# Engineering a nanobody against a DUF306 domain-containing protein

A lone arginine supplies the only positively charged side chain in a largely nonpolar site on the DUF306 domain-containing protein of Sphingomonas sanxanigenens. It sits in a loop between a strand and a helix, both of which the nanobody binder touches.

Target sequence: MTILLILAGCAAPPASQPTSPPPPPPTADAAGLTGIWAIKAIDNQPLEGAPATIAFAGDRVSGTTGCNRFNGSFQLAGDRLTIGALGTTRMACPPPLMQRETVLLARFAAPLAVSGGAAGTLTLTGTGGETVLLERQ

Starting nanobody: EVQLVESGGGLVQTGGSLRLSCTASGSISSLLFVGWYRQVPGTQYELVAGIFSGGGTIYEDSVKGRFTISRDNAKNTLYLQMNSLKPEDTGMYYCAGYSLRKKEYSWGQGTQVTVSS

Here is the predicted structure of the unmutated complex.
């Protein structure tokens, strides 16, 4: 007599399952992110005024908007960069720097695609096609 | 322009809690950023906490772990739950929102938080 097994595994697999396992998140150096980057442009407009930077080390991101310093964790899965909840210092700055800070941090608080360009540059691209140009320091 | 109205301030003893509310006249989810700033007399305005349009949060380092920001888009309301309050948390708390379309901030009138020792 054959043991009766419940073969529920023949049900259609969930449509949301990936067709292949995602790659493990790379370290910042594996994706070429490690180091300190100058933020050179937002949506192809060069930054004016106080310099802004972003740095990746291990699983941490940090930098300056030109007003406040910020920090957070990050994950990189393929070209998809995700930055977790941000911490910040507490300076108030003139309105142009406050606005720039808000826009930059909003970009970092949303999913980004990382792509290379000219040597020593990276572009971070938002889901709406917004860009941030980075240049290695 | 989105109008912002704060409430929920008051007097509380050290270690106590308060919950601030900020109600917007328009859709709060349309703001690139909405958050809380505070001013202590004789000081500049300082960011306390905020939420970006995509849902990401930011906290000033000294309040992280004690304060929790949240947003209810259906009620057009931003909340700040303030726990383990300290005398240095005393100040006027302002709700502010940034409109990317208008490229400008809107500010509330403020609500006083006083933490006694």
């Amino acid at each position: 007599m054959t043991i009766l097994l419940i073969l529920a595994g023949c049900a259609a697999p969930p449509a949301s399952q990936p067709t292949s396992p995602p790659p493990p998140p790379p370290t910042a150096d594996a994706a070429g992110l490690t180091g300190i980057w100058a933020i050179k442009a937002i949506d192809n407009q060069p930054l004016e005024g106080a310099p802004a930077t972003i740095a990746f080390a291990g699983d941490r991101v940090s930098g300056t908007t030109g007003c406040n310093r910020f920090n957070g964790s990050f994950q990189l899965a393929g070209d998809r960069l995700t930055i977790g909840a941000l911490g910040t210092t507490r300076m108030a700055c003139p309105p142009p720097l406050m606005q720039r800070e808000t826009v930059l941090l909003a970009r970092f608080a949303a999913p980004l695609a990382v792509s290379g360009g000219a040597a020593g540059t990276l572009t971070l691209t938002g889901t709406g096609g917004e860009t941030v140009l980075l240049e290695r320091q | 322009e989105v109008q912002l109205v704060e409430s929920g301030g008051g007097l509380v003893q050290t270690g106590g809690s308060l919950r601030l509310s900020c109600t917007a006249s328009g859709s709060i989810s349309s703001l690139l950023f909405v958050g809380w700033y505070r001013q202590v007399p004789g000081t500049q305005y300082e960011l306390v906490a905020g939420i970006f349009s995509g849902g990401g949060t930011i906290y000033e380092d000294s309040v992280k772990g004690r304060f929790t920001i949240s947003r209810d888009n259906a009620k057009n309301t931003l909340y700040l739950q303030m726990n383990s309050l300290k005398p240095e948390d005393t100040g006027m708390y302002y709700c502010a929102g940034y409109s990317l379309r208008k490229k400008e901030y809107s500010w509330g009138q403020g609500t006083q938080v006083t933490v006694s020792s």

All structures and effects described here come from computational predictions assessed at the interface, not from measurements. Numbering is sequential along each chain and follows no antibody scheme.

Target Arg90 forms a salt bridge with binder framework residue Glu46, although the binder's like-charged Arg38 lies nearby. Binder Thr57, Tyr59 and Asp61 pair backbones with the target strand at Leu86 and Thr88. Hydrophobic side chains from the framework and all three complementarity-determining regions (CDRs) cover the target helix, from Met98 to Ala109.

Every edit is in the binder, and each variant is compared with the parent sequence, the best design up to that point.

## Variant 1

With Leu32Tyr, Lys103Ile and Tyr105Leu, predicted affinity falls sharply. In the parent sequence, CDR1 Leu32 rests against target Val103 and Ala106, while CDR3 Tyr105 contacts target Met98 and Gln99 and hydrogen-bonds to Thr102. The variant cannot be placed reliably, perhaps because it crowds one helix contact and shrinks another.

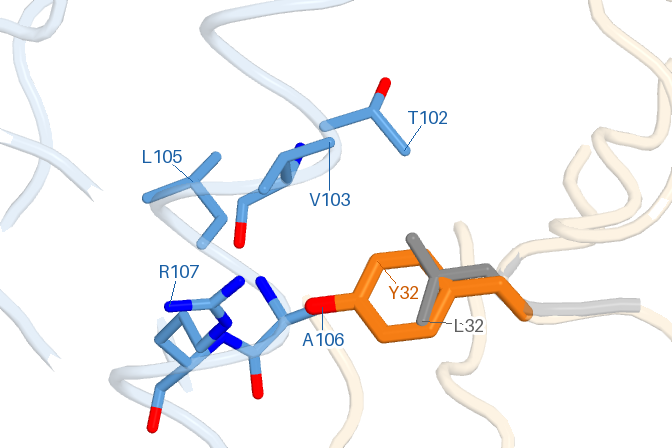
Leu32Tyr is overlaid on the parent pose, with the old side chain gray, the new one orange, and target residues including Val103 and Ala106 blue. In every panel, a dashed line is a polar contact in that particular model; a bond that most other predictions lack is treated as absent in the text.

## Variant 2

Phe52Ile, Gly56Glu and Ile58Asn, all in CDR2, give a far poorer predicted binder. Binder Phe52 normally covers target Leu105, Ala106 and Ala109, and binder Ile58 meets target Leu86 and Thr88. No dependable complex emerges; losing a ring and adding polar groups plausibly suits this greasy patch badly.

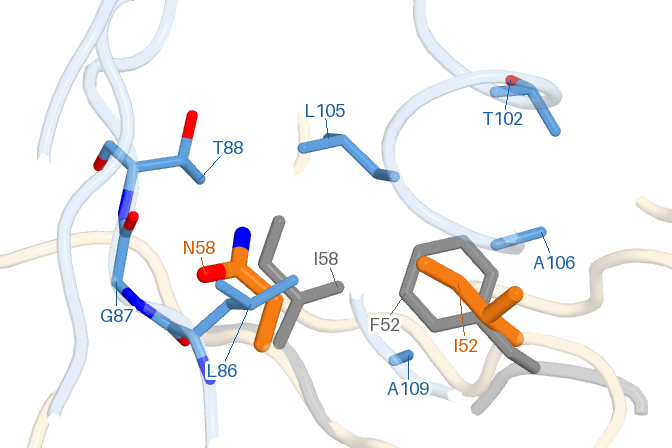
Phe52Ile and Ile58Asn are overlaid on the parent pose near target Leu86, Thr88 and Leu105.

## Variant 3

Phe52Tyr, Tyr59Asp and Lys103Leu are predicted to diminish binding greatly. Binder Tyr59 in CDR2 holds the target strand through its backbone. Aspartate favors strand geometry less than tyrosine does, which might disturb that pairing, but the variant's position is too uncertain to tell.

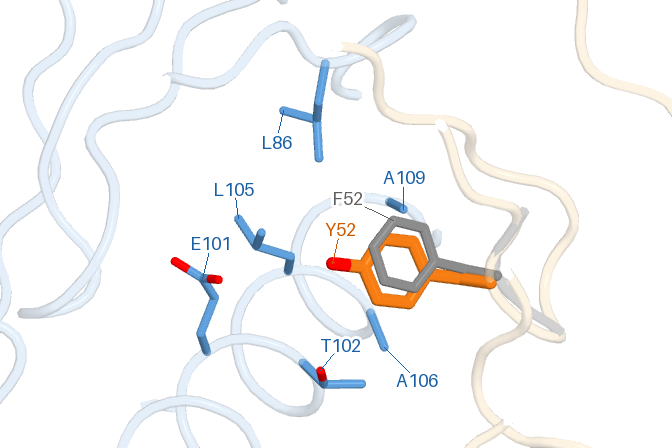
Phe52Tyr is superimposed on the parent pose beside target Leu105, Ala106 and Ala109.

## Variant 4

The combination of Leu32Phe, Tyr98Phe and Tyr105Asp severely underperforms in silico. CDR3 Tyr98 lies against target Gln99 and Thr102 in the parent sequence, so every edit here alters a helix contact. The new contacts are unresolved, though a charge beside target Met98 could be costly.

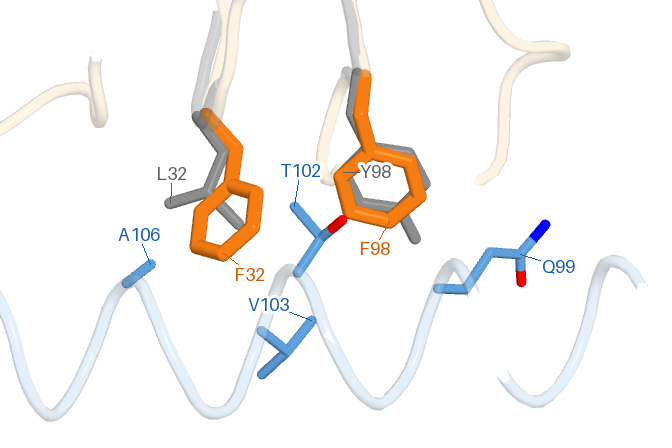
Tyr98Phe and Leu32Phe are set on the parent pose against target Gln99, Thr102, Val103 and Ala106.

## Variant 5

After Val34Met, Gly56Arg and Tyr105Phe, predicted affinity decreases steeply. Binder Val34 has no lasting target contact, and binder Gly56 only grazes target Ala109. Without a reliable complex, altered internal packing, a bulky charge in CDR2 and the lost hydroxyl all remain possible causes.

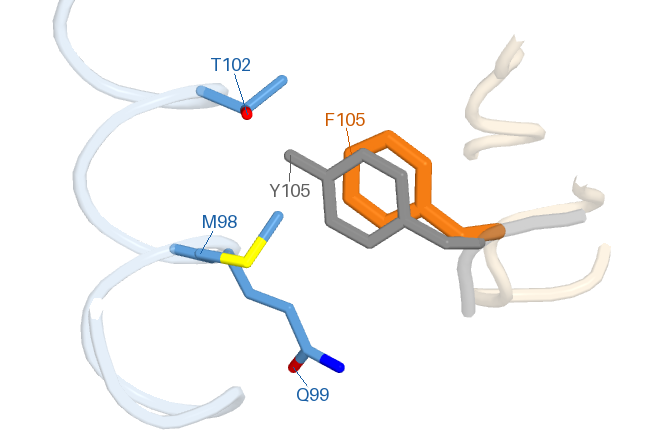
Tyr105Phe is overlaid on the parent pose beside target Met98, Gln99 and Thr102.

## Variant 6

Phe52Tyr, Tyr59Ile and Tyr98Phe make a much poorer predicted binder, with no well-defined binding mode. A hydroxyl at binder position 52 may lack a partner among target Leu105, Ala106 and Ala109, although the other edits could matter as much.

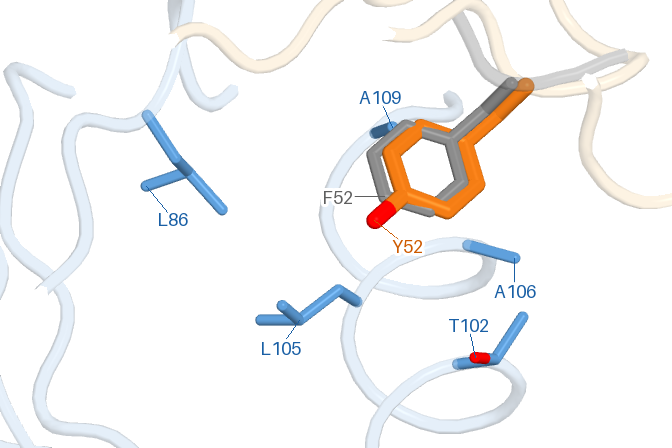
Phe52Tyr appears with target Leu86, Thr102, Leu105, Ala106 and Ala109.

## Variant 7

Thr57Asn, Lys103Asn and Tyr105Met lower predicted affinity greatly and leave the orientation uncertain. CDR2 Thr57 normally pairs backbones with target Leu86. Its branched side chain may support the strand shape, while flexible methionine may substitute poorly for the ring against target Met98.

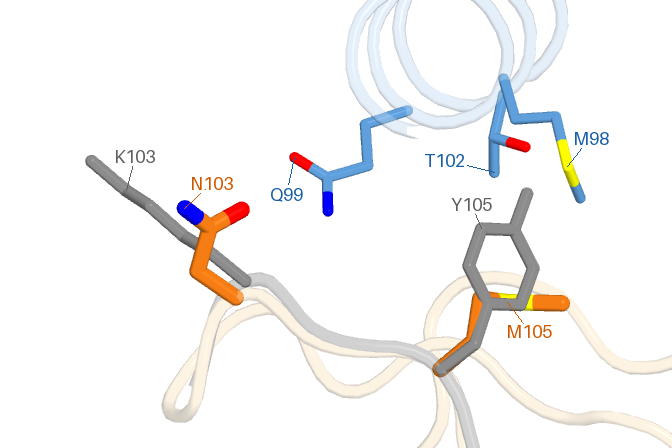
Tyr105Met and Lys103Asn are placed on the parent pose near target Met98, Gln99 and Thr102.

## Variant 8

The variant carrying Phe52Tyr, Ile58Phe and Lys103Gln underperforms in silico by a wide margin. Binder Lys103 only brushes target Gln99, so suspicion falls more on the enlarged CDR2 side chains facing the strand and helix. No trustworthy geometry is available to confirm crowding.

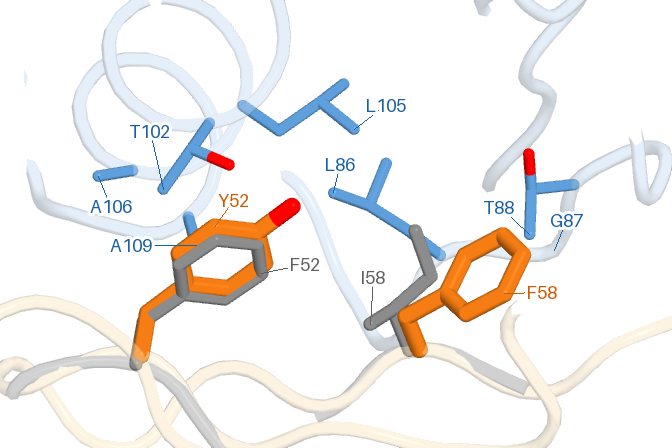
Phe52Tyr and Ile58Phe are superimposed on the parent pose by target Leu86, Thr88 and Leu105.

## Variant 9

Leu32Ile, Ile58Leu and Tyr98Val are predicted to diminish binding sharply, and the nanobody finds no clear placement. All the new side chains are nonpolar, which suggests that these helix and strand contacts depend on shape as well as hydrophobicity.

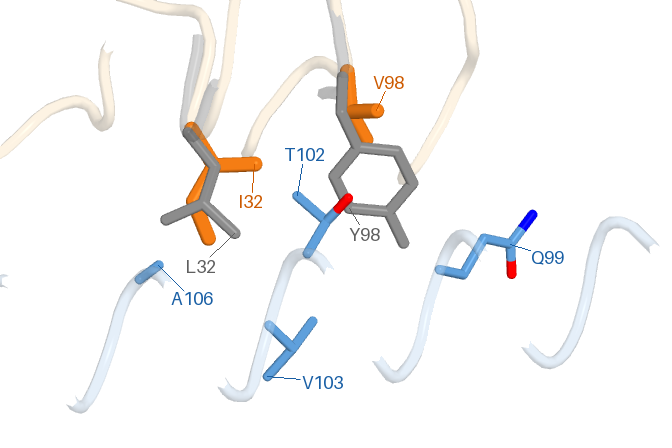
Leu32Ile and Tyr98Val are overlaid on the parent pose along target Gln99, Thr102, Val103 and Ala106.

## Variant 10

With Phe33Tyr, Tyr59Trp and Tyr98Phe, predicted affinity falls. The edited positions keep their partners, including CDR1 residue 33 against target Thr102. Elsewhere, binder Phe52 gains contact with target Thr102, while framework Tyr37 loses target Met98. That loss may contribute to the decline.

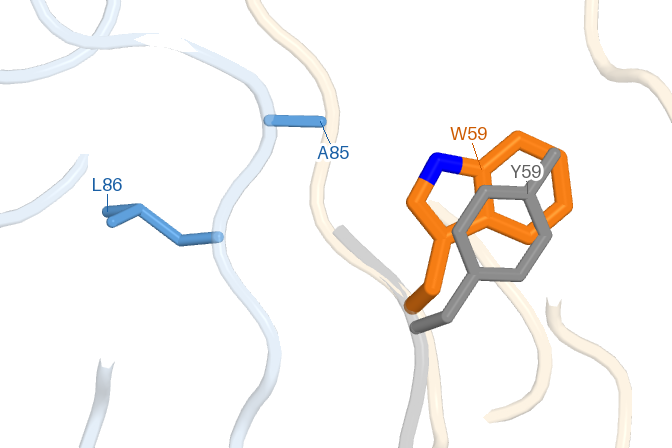
Tyr59Trp is shown beside target Ala85 and Leu86.

## Variant 11

Gly56Arg, Leu100Pro and Tyr105Phe yield a far poorer predicted binder whose contacts cannot be assigned. Binder Leu100 only skims target Val103, but proline could distort CDR3. The other two edits also occur together in variant 5, so their effects remain entangled.

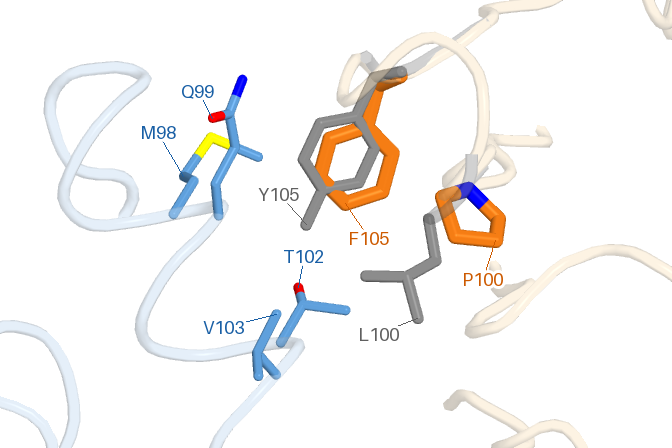
Tyr105Phe and Leu100Pro are set on the parent pose near target Met98, Gln99, Thr102 and Val103.

## Variant 12

Under Phe52Met, Ile58Ala and Tyr98Ile, predicted affinity decreases greatly. These edits remove rings from the target helix and shorten the side chain facing target Leu86 and Thr88. Reduced packing is a reasonable explanation, although the resulting complex is uncertain.

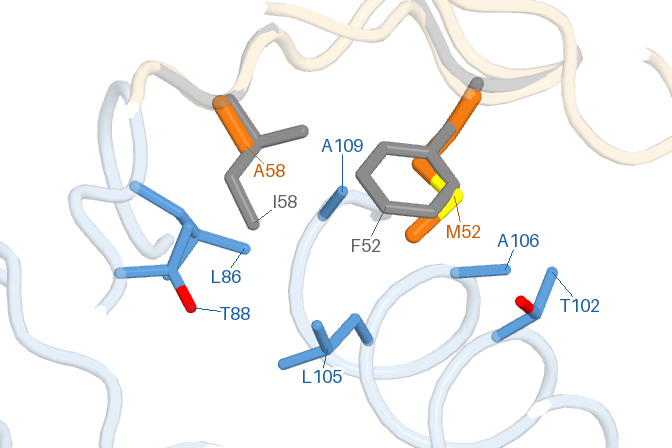
Phe52Met and Ile58Ala are placed on the parent pose beside target Leu86, Thr88 and Leu105.

## Variant 13

Leu32Met, Ile58Thr and Tyr98Gln together underperform heavily in silico, with no convincing bound arrangement. Smaller polar side chains may pack less well against target Leu86 and Thr102. The starting nanobody remains the parent sequence.

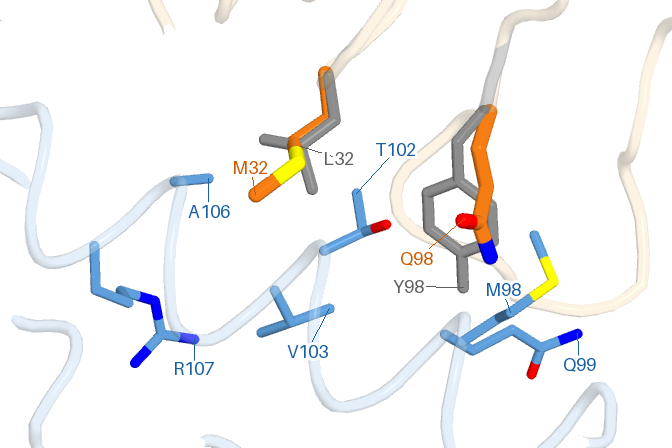
Leu32Met and Tyr98Gln are overlaid on the parent pose by target Gln99, Thr102, Val103 and Ala106.

## Variant 14

With Phe33Met, Tyr59Trp and Tyr105Phe, predicted affinity rises sharply, and this variant becomes the parent sequence. Binder Met33 still touches target Thr102. Binder Trp59 keeps the strand pairing and adds a backbone hydrogen bond to target Thr88. Binder Phe105 stays against target Met98 and Gln99 but gives up the hydrogen bond to Thr102. Elsewhere, binder Ile58 reaches target Leu105, and binder Asp61 meets target Gly87.

Flexible methionine may let the surfaces settle closer, but no edit is isolated. Since Phe105 is acceptable here, Gly56Arg becomes a likelier liability in variants 5 and 11.

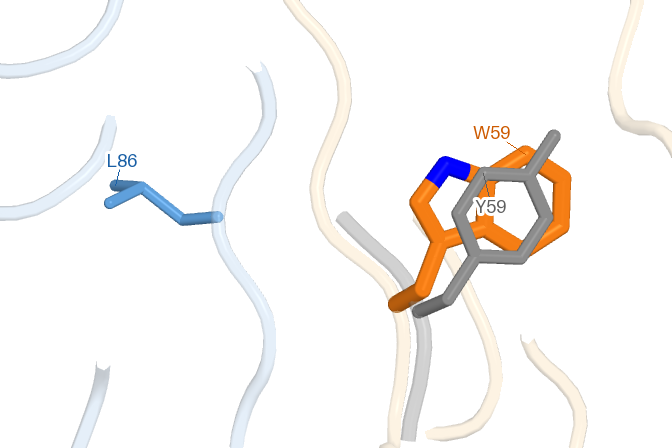
Tyr59Trp is shown next to target Leu86.

## Variant 15

Phe52Tyr, Ile58Thr and Leu100Ile are predicted to diminish binding greatly. Binder Tyr52 retains the helix contacts, Thr58 keeps target Leu105 but loses target Leu86, and Ile100 gives up a faint contact with target Val103. Hydroxyls on this nonpolar patch may shed water without gaining compensating bonds.

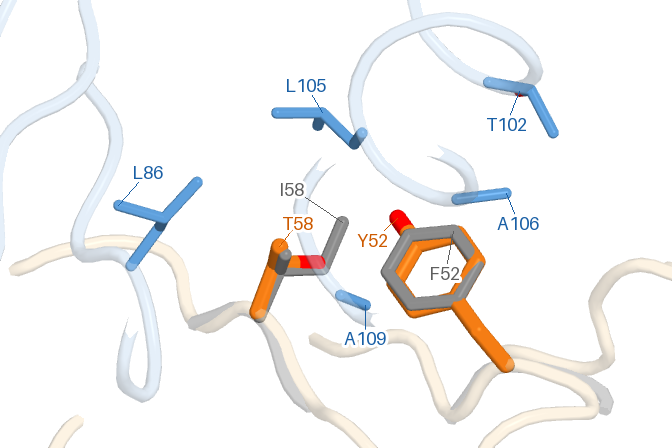
Phe52Tyr and Ile58Thr appear with target Leu86, Leu105, Ala106 and Ala109.

## Variant 16

Ile58Val, Trp59Tyr and Ser99Asn give a better predicted binder, and all three are carried forward. Binder Val58 keeps target Leu86 and releases target Leu105, the reverse of the similarly sized threonine, hinting that nonpolar contact with Leu86 matters more. Restored Tyr59 preserves the strand pairing without the extra hydrogen bond, and CDR3 Asn99 makes no persistent contact. Binder Glu46 newly touches target Ala92, but these contacts do not fully explain the gain.

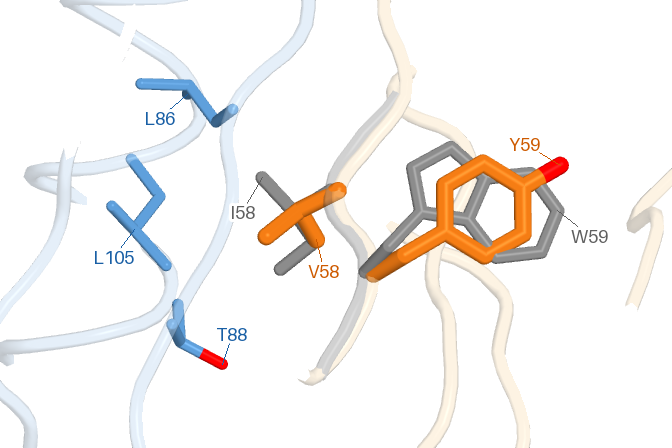
Trp59Tyr and Ile58Val are shown with target Leu86, Thr88 and Leu105.

## Variant 17

After Leu32Gln, Phe52Leu and Tyr98Thr, predicted affinity falls steeply. All three original side chains lie on the target helix. Smaller or more polar replacements probably cover it less well, consistent with the lack of a settled binding mode.

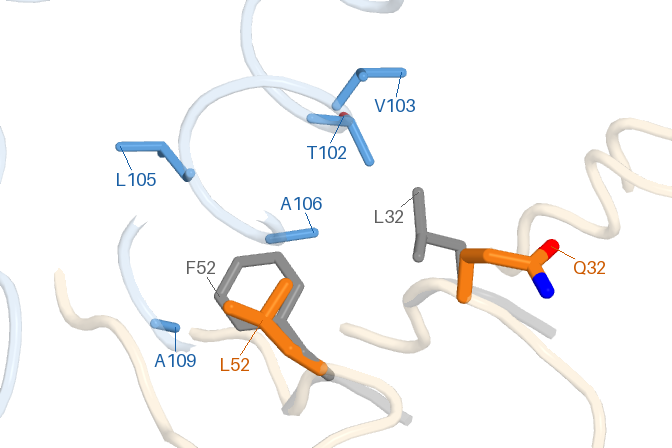
Phe52Leu and Leu32Gln are superimposed on the parent pose near target Val103, Leu105, Ala106 and Ala109.

## Variant 18

The variant with Ser53Pro, Val58Ile and Arg101Gly strongly underperforms in silico and cannot be positioned reliably. Binder Ser53 and Arg101 make no stable target contacts, and Ile58 fits against target Leu86 in earlier parent sequences. Contacts therefore explain little; proline and glycine may instead change the shapes of CDR2 and CDR3.

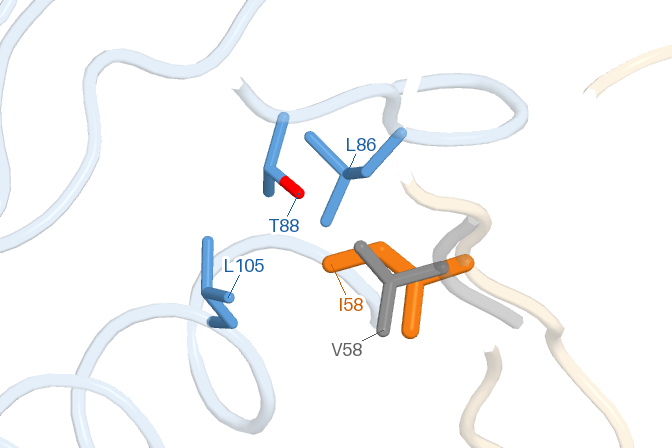
Val58Ile is overlaid on the parent pose beside target Leu86, Thr88 and Leu105.

## What the target wants from a binder

The best design is variant 16, a far better predicted binder than the starting nanobody. Its net edits are Phe33Met, Ile58Val, Ser99Asn and Tyr105Phe.

Final sequence: EVQLVESGGGLVQTGGSLRLSCTASGSISSLLMVGWYRQVPGTQYELVAGIFSGGGTVYEDSVKGRFTISRDNAKNTLYLQMNSLKPEDTGMYYCAGYNLRKKEFSWGQGTQVTVSS

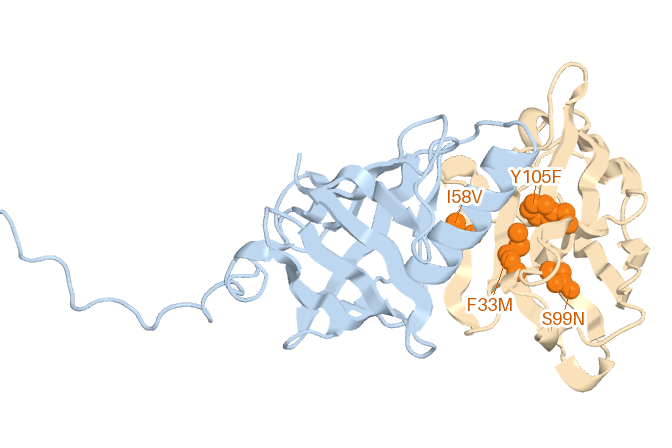
The whole final complex is shown with the target pale blue, the binder pale orange, and side chains that differ from the start as orange spheres.

The predictions favor a closely fitted hydrophobic cover for the target helix. Binder Leu32 and Phe52 surround target Ala106, binder Met33 and Tyr98 meet target Thr102, and binder Tyr37, Phe105 and Trp107 gather around target Met98. The ring at binder position 105 needs no hydroxyl in this setting.

Along the target strand, the favored design pairs backbones through binder Thr57, Tyr59 and Asp61, with a branched nonpolar residue at position 58 against target Leu86. Binder Glu46, which is never edited, supplies the countercharge to target Arg90.

Because edits always come in groups, warnings about single residues are tentative. The predictions disfavor every variant that replaces binder Leu32, Phe52 or Tyr98, puts a charge at position 56, makes position 58 polar, removes the ring at position 105, or introduces proline into CDR2 or CDR3.